# Mutating a minibinder against a Nematostella SGNH esterase domain

A serine in a Gly-Asp-Ser motif, the usual nucleophile of SGNH hydrolases, marked the binding site. The target was an SGNH hydrolase-type esterase domain-containing protein from Nematostella vectensis, and the binder was an 82-residue minibinder.

Target sequence: MAAPTRQILAFGDSLTEGYYRMGFGFHPYSIKLQGLLQSLPASNYEIITSGWSGKTTTDLETHLRKELRKKSFDIGIILAGTNDLGVKEPEEGKPLFGRIKYLHELFLKHNKNTKTVALTLPETGYELSVTWVREKRKNVNEMLKAYSDESAGRVVICDFAEEFPRERLCEEELNKFWDDGLHLTPQGYDRMAEIIFDALRPLLL

Starting binder: MKKYVFTHEDIFEAGEEVVKKQGVDTSELKKYAKKFDKMEGFGAIELASKVVMEFMKKNGLDPDELEDERIRLAKEKFEKNQ

This is the structural model for those sequences.
Amino acid sequence: MAAPTRQILAFGDSLTEGYYRMGFGFHPYSIKLQGLLQSLPASNYEIITSGWSGKTTTDLETHLRKELRKKSFDIGIILAGTNDLGVKEPEEGKPLFGRIKYLHELFLKHNKNTKTVALTLPETGYELSVTWVREKRKNVNEMLKAYSDESAGRVVICDFAEEFPRERLCEEELNKFWDDGLHLTPQGYDRMAEIIFDALRPLLL
Amino acid sequence: MKKYVFTHEDIFEAGEEVVKKQGVDTSELKKYAKKFDKMEGFGAIELASKVVMEFMKKNGLDPDELEDERIRLAKEKFEKNQ
Repeated sequence: MAAPTRQILAFGDSLTEGYYRMGFGFHPYSIKLQGLLQSLPASNYEIITSGWSGKTTTDLETHLRKELRKKSFDIGIILAGTNDLGVKEPEEGKPLFGRIKYLHELFLKHNKNTKTVALTLPETGYELSVTWVREKRKNVNEMLKAYSDESAGRVVICDFAEEFPRERLCEEELNKFWDDGLHLTPQGYDRMAEIIFDALRPLLL
Repeated sequence: MKKYVFTHEDIFEAGEEVVKKQGVDTSELKKYAKKFDKMEGFGAIELASKVVMEFMKKNGLDPDELEDERIRLAKEKFEKNQ
């Protein structure tokens, strides 16, 4: 008797779609992540990729609702808000955090057994010259960590921003993993998958 | 080596140059570029690239054939605009 396949949605914007080379190529982290999950004994996993380059968290709500109407998911992996970082807002990231939290809450309401993985927002090349972008990102990431702590295990943090640095990298590593100021290389997306896999492990046992 | 942190202007200027070299009028593409000047957020960069590629297709150009040249020109525009 075959074990039921567990459903995972990889949801977000260009970093989920795997955008690189100015949009000529896409190498989503879900490809490598699927391979890592399939190497595990005991359970079958299927990842559906729903990445929307160019979209803010406001735009992403409609796409998420559409995915949730189609299918029930056991795990939702969410990285959203990078595009919103470039929008100046009155509060240092509170509205953006609220919109990210809302995406998570849609998942959690969808199925009482569903859990989500919240990725912290990675660095951008744009924050080097624009200090409020950096501060907004850091503030949102702190609020995501607090949200995870308050979630009674339903929202698991993946500290992608810490595990996948940009500014501290030497030139060789920067070129290996980062394609431009926002996007990764295929090697970067594969490394992203490894980081996410490590964060998923408590949910997979 | 400095990683390219493109603006939508870099992307549209590179696209305009590539399209013009193919003998295609760029007036409509210039109109899109102006619309993007008021956009906030980082999505403008990704959408600008999509608009350029769609414009190329609409005008009988193959974006895949022009990919390397468009990227090379975007890098030049970025460096010039620093």

Nothing was measured in a lab: every structure and outcome was computed. Each step mutated the parent sequence, the best binder so far, and was compared with it.

## Step 1: Y4F + E67Q

Swapping in Y4F + E67Q left a much weaker predicted binder. Y4, in the binder's opening loop, had shared a backbone hydrogen bond with target G181, whereas F4 made no lasting contact. In helix 4, E67 had formed a salt bridge with target R21 and rested against target F24. Neutral Q67 only grazed target M22 and D179. Binder D68 also lost its bridge to R21, though binder D64 gained one. Either mutation could have been responsible, and neither was kept.

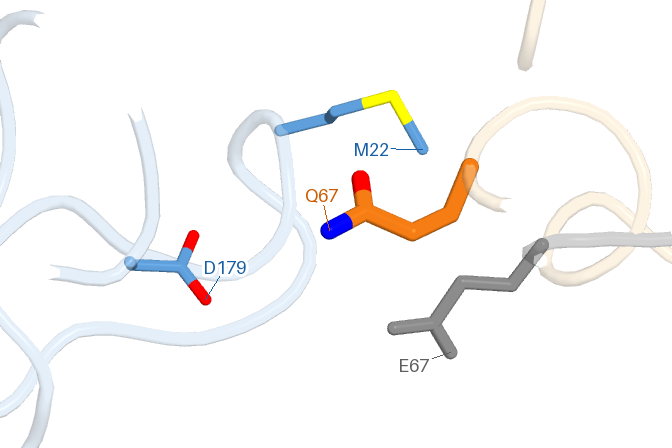
E67Q near target M22 and D179, with the old binder laid onto the new pose (old side chain gray, new orange, target residues blue). Only one of the repeated predictions is pictured each time, with dashes for its possible hydrogen bonds; some don't hold up in repeat predictions, and the text doesn't count them.

## Step 2: V5A + S49A

V5A + S49A was expected to leave the complex about as stable as before. Loop residue A5 still lay against target G125 and Y126. In helix 3, A49 lacked the hydroxyl that had bonded to the backbone of target M22, and merely brushed target Y19 and M22. The parent stayed.

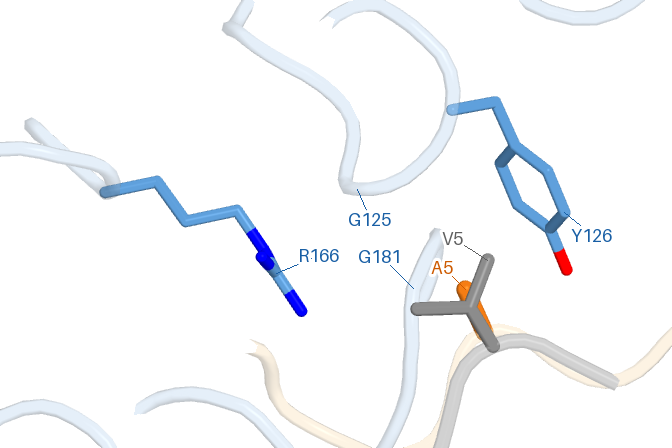
V5A beside target G125, Y126, R166 and G181.

## Step 3: I11M + I71T

I11M + I71T yielded a binder predicted to grip far less firmly. In helix 1, M11 preserved the contact with target M22. In helix 4, I71 had spanned target R21, M22 and F24, but the smaller, polar T71 reached only M22, and binder D68 lost its salt bridge. Thinner hydrophobic cover was a plausible cause, though untested alone. The pair was dropped.

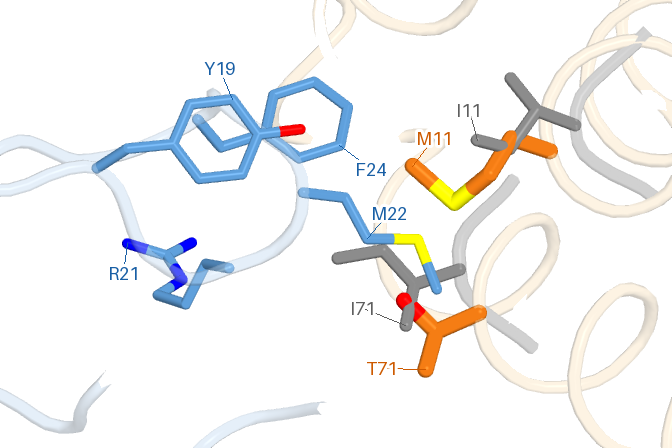
I71T and I11M with target Y19, R21, M22 and F24.

## Step 4: E46R + D68Y

Introducing E46R + D68Y gave a weaker predicted binder. From helix 3, E46 had hydrogen-bonded to target S14, H183 and the G54 backbone. The longer, positive R46 lay against target Y19, S53 and G54 without those bonds. In helix 4, Y68 gave up the salt bridge to target R21. Either polar loss could have mattered, and the parent stayed.

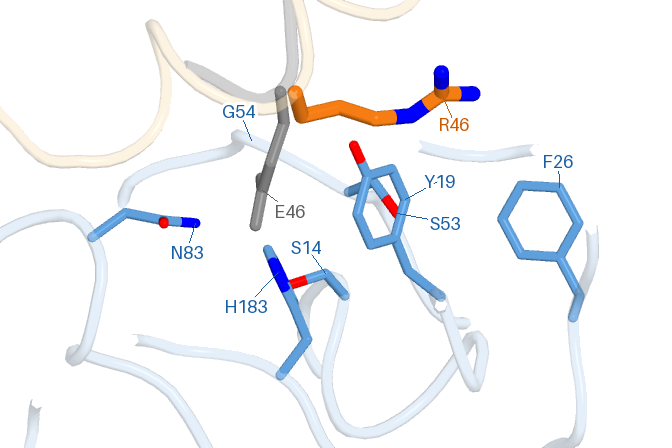
E46R among target S14, Y19, S53, G54, N83 and H183.

## Step 5: A14G + E65K

A14G + E65K was expected to strengthen the complex. Neither binder position, in helices 1 and 4 respectively, touched the target steadily before or after, so the contacts did not explain the gain. Both mutations entered the parent sequence.

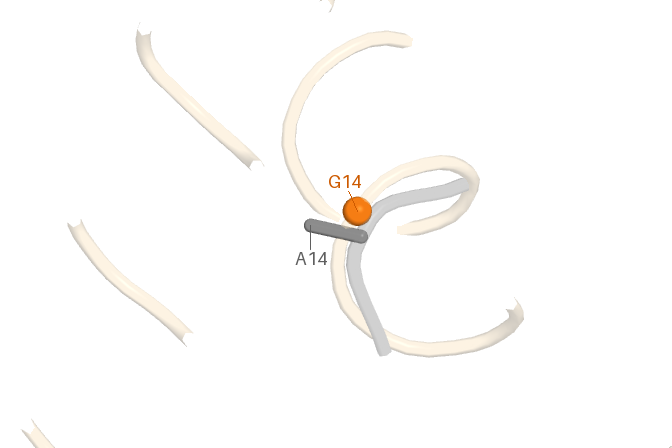
A14G, with no target residue close enough to draw.

## Step 6: L47Y

L47Y produced a binder modelled to hold about as firmly as its parent. In helix 3, L47 had leaned on target G54, while Y47 found no stable partner. Gains and losses elsewhere may have balanced out. It was not kept.

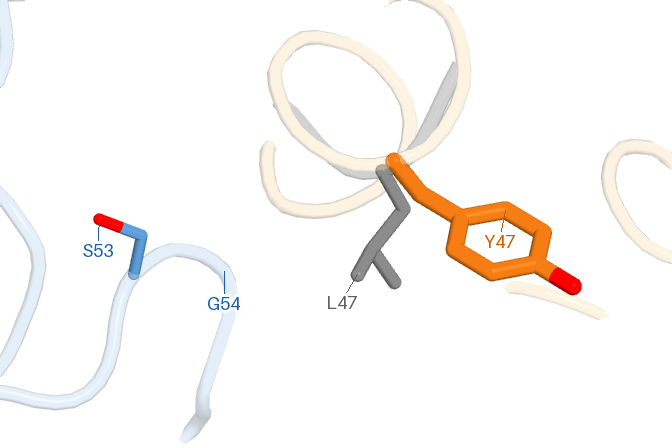
L47Y near target S53 and G54.

## Step 7: V5A

Swapping in V5A alone left a stronger predicted binder. A5 retained target G125 and Y126 and gave up valine's contact with target G181. A smaller side chain may have let the loop settle better, although step 2, with another parent and S49A alongside, had shown no gain. V5A was carried forward.

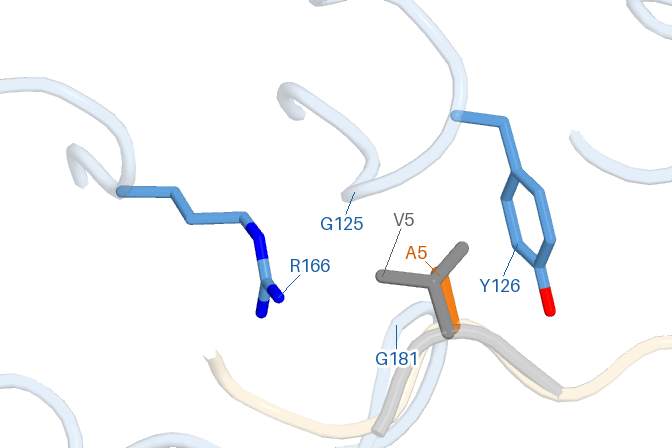
V5A beside target G125, Y126, R166 and G181.

## Step 8: F42D + I71M

F42D + I71M was expected to weaken the complex greatly. F42, in helix 3, had nestled among target L85, G86, Y126, V133 and L182, while I71 had touched target R21 and M22. The variant could not be placed reliably, so its contacts were unknown. A carboxylate probably suited the largely hydrophobic pocket poorly, but I71M might have contributed. Both were discarded.

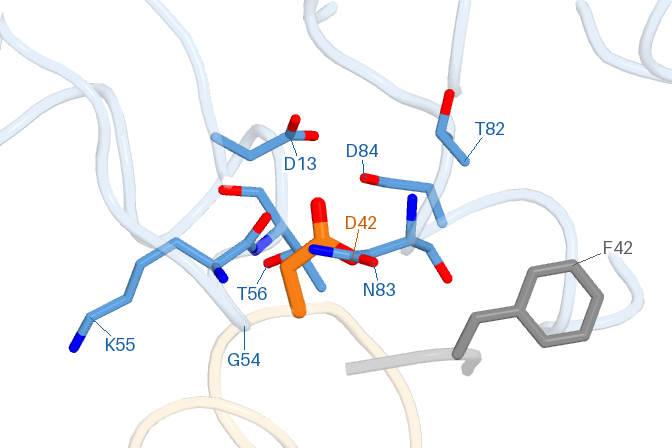
F42D near target G54, T82, N83 and D84, with the variant laid onto the earlier design's pose.

## Step 9: E46S + I71K

E46S + I71K yielded a much looser predicted grip. The short S46 bonded to the backbone of target G54 but no longer to target S14 or H183. K71 still touched target M22 and gained a salt bridge to target D179, while it and binder D68 lost hold of target R21. The new bridge evidently did not offset the losses, and the parent stayed.

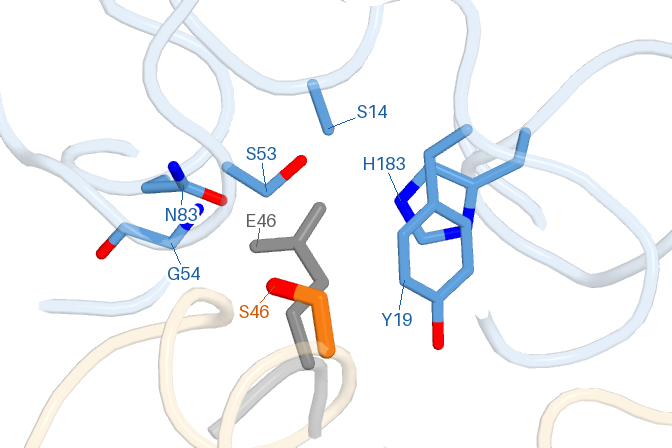
E46S among target S14, Y19, S53, G54, N83 and H183.

## Step 10: E46Q + R70F

Introducing E46Q + R70F gave a stronger predicted binder. Q46 kept the hydrogen bonds to target S14 and H183 and added target N83, which also bonded to the backbone of binder G43. An amide can donate as well as accept, which may have suited this polar cluster. In helix 4, R70 had touched only target F24, whereas aromatic F70 covered target M22 too. The credit could not be divided, and both were carried forward.

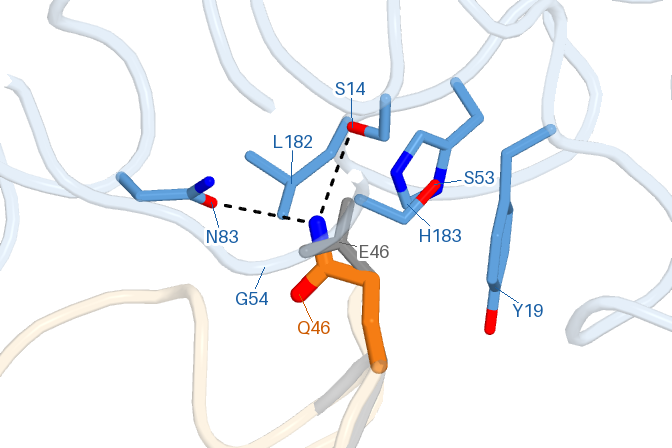
E46Q among target S14, Y19, G54, N83 and H183.

## Step 11: Q46H

Q46H was expected to leave the complex's strength essentially unchanged. H46 still hydrogen-bonded to target S14 and H183, although its link to target N83 and that of binder G43 were gone. This suggested that reaching S14 and H183 mattered more than reaching N83. Q46 stayed.

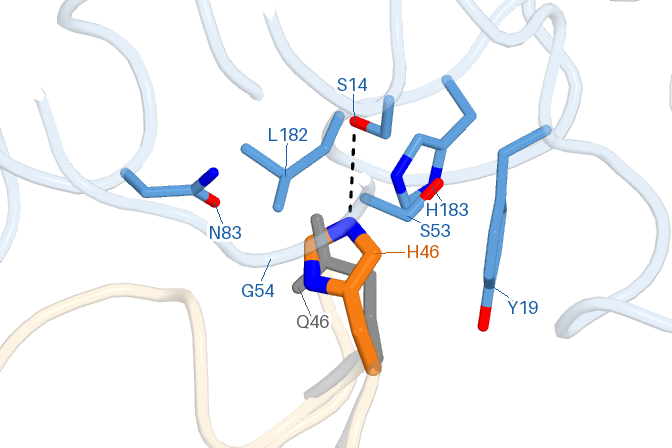
Q46H among target S14, Y19, S53, N83 and H183.

## Step 12: S49A

S49A alone produced a binder predicted to grip about as firmly as its parent. A nonpolar contact with target M22 replaced the hydrogen bond to its backbone, so the hydroxyl appeared dispensable. S49 stayed.

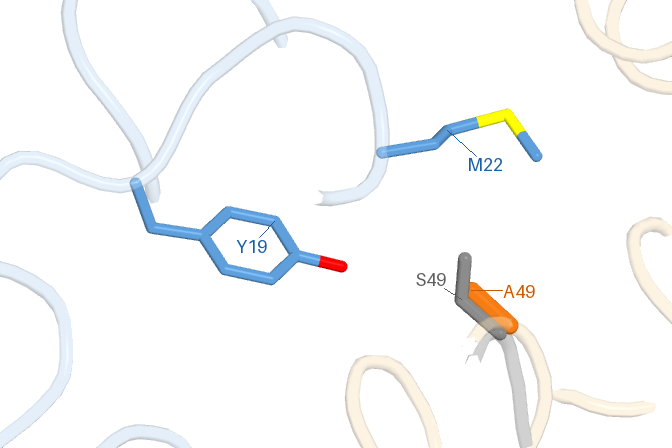
S49A beside target Y19 and M22.

## Step 13: F6K + E67P

Swapping in F6K + E67P left a much weaker predicted binder. Loop residue F6 had lain against target M22 and D180, its backbone bonded to target Y126. K6 held none of these, and neighbouring binder residues K3 and Y4 also lost contacts. P67 still touched target F24 but could not bridge to target R21, and proline may have strained helix 4. Neither mutation was isolated or kept.

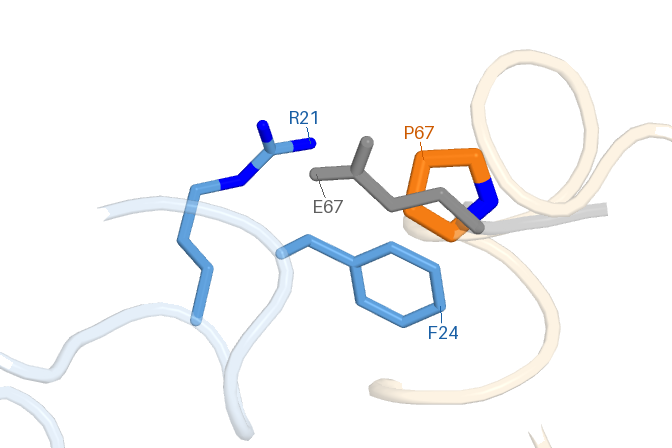
E67P beside target R21 and F24.

## Step 14: T26S + L47Y

T26S + L47Y was expected to make little difference to the complex. Binder loop position 26 made no lasting target contact either way. In this parent L47 made none either, while Y47 touched target G54 and bonded to its backbone. An extra hydrogen bond thus brought no evident gain, and the parent stayed.

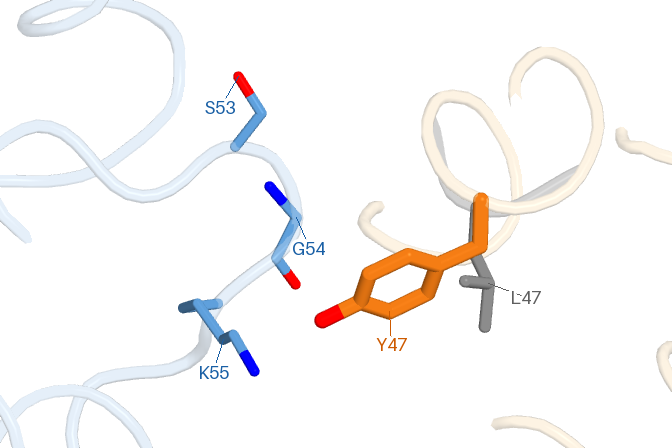
L47Y near target S53, G54 and K55.

## Step 15: F42S

F42S yielded a binder modelled to grip far less firmly. S42 kept the backbone bond to target N83, added another bond there and still touched target L182, but lost target L85, G86, Y126 and V133. Binder A5 also slipped off target G125 and Y126. This lone mutation implied that the pocket needed hydrophobic bulk, consistent with step 8. F42 stayed.

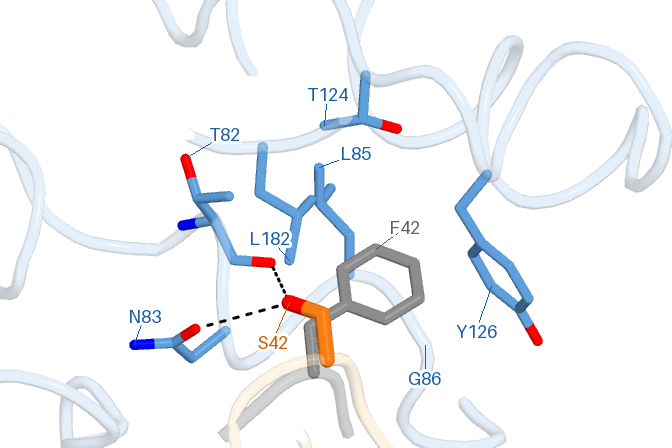
F42S among target N83, L85, G86, Y126 and L182.

## Step 16: P63L

Introducing P63L gave a predicted binder about as good as its parent. Both side chains rested against target F24 from helix 4, so either nonpolar residue seemed adequate. P63 stayed.

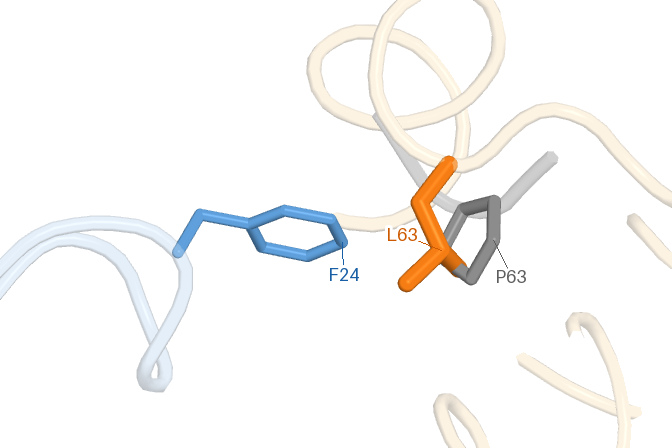
P63L beside target F24.

## The resulting binder

The best design came from step 10 and carried V5A + A14G + E46Q + E65K + R70F. It was predicted to bind far better than the starting binder, with a confidently modelled interface.

Final binder: MKKYAFTHEDIFEGGEEVVKKQGVDTSELKKYAKKFDKMEGFGAIQLASKVVMEFMKKNGLDPDKLEDEFIRLAKEKFEKNQ

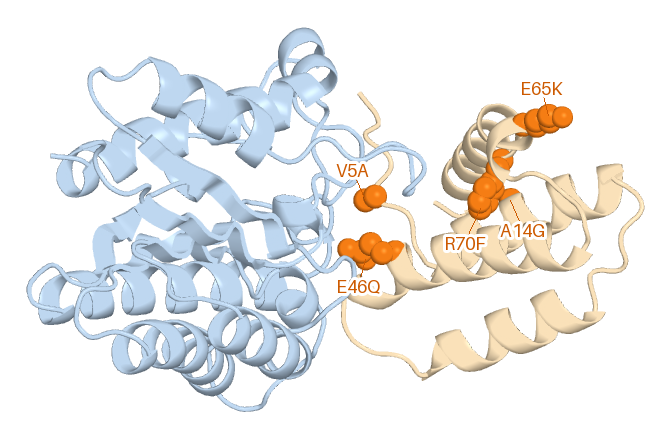
The whole final complex, with the target pale blue, the binder pale orange and the side chains that differ from the start as orange spheres.

## What the target wanted

The predictions favored a large hydrophobic side chain, here phenylalanine, at binder position 42, filling the pocket around target L85, Y126, V133 and L182. At binder position 46 they favored a residue able to hydrogen-bond to target S14 and H183, with glutamine and histidine performing alike.

Around target R21, M22 and F24, the best model combined the binder's nonpolar F70 and I71 with its acidic E67 and D68. In the opening loop, it had a small alanine at position 5, with Y4 and F6 making backbone bonds to the target. Binder positions 47, 49 and 63 tolerated the substitutions tried.

The clearest thing to avoid was a small polar residue at binder position 42. The predictions also disfavored variants that put arginine or serine at 46, removed the acid at 67 or 68, or replaced Y4, F6 or I71, although each of those changes was tested only alongside another.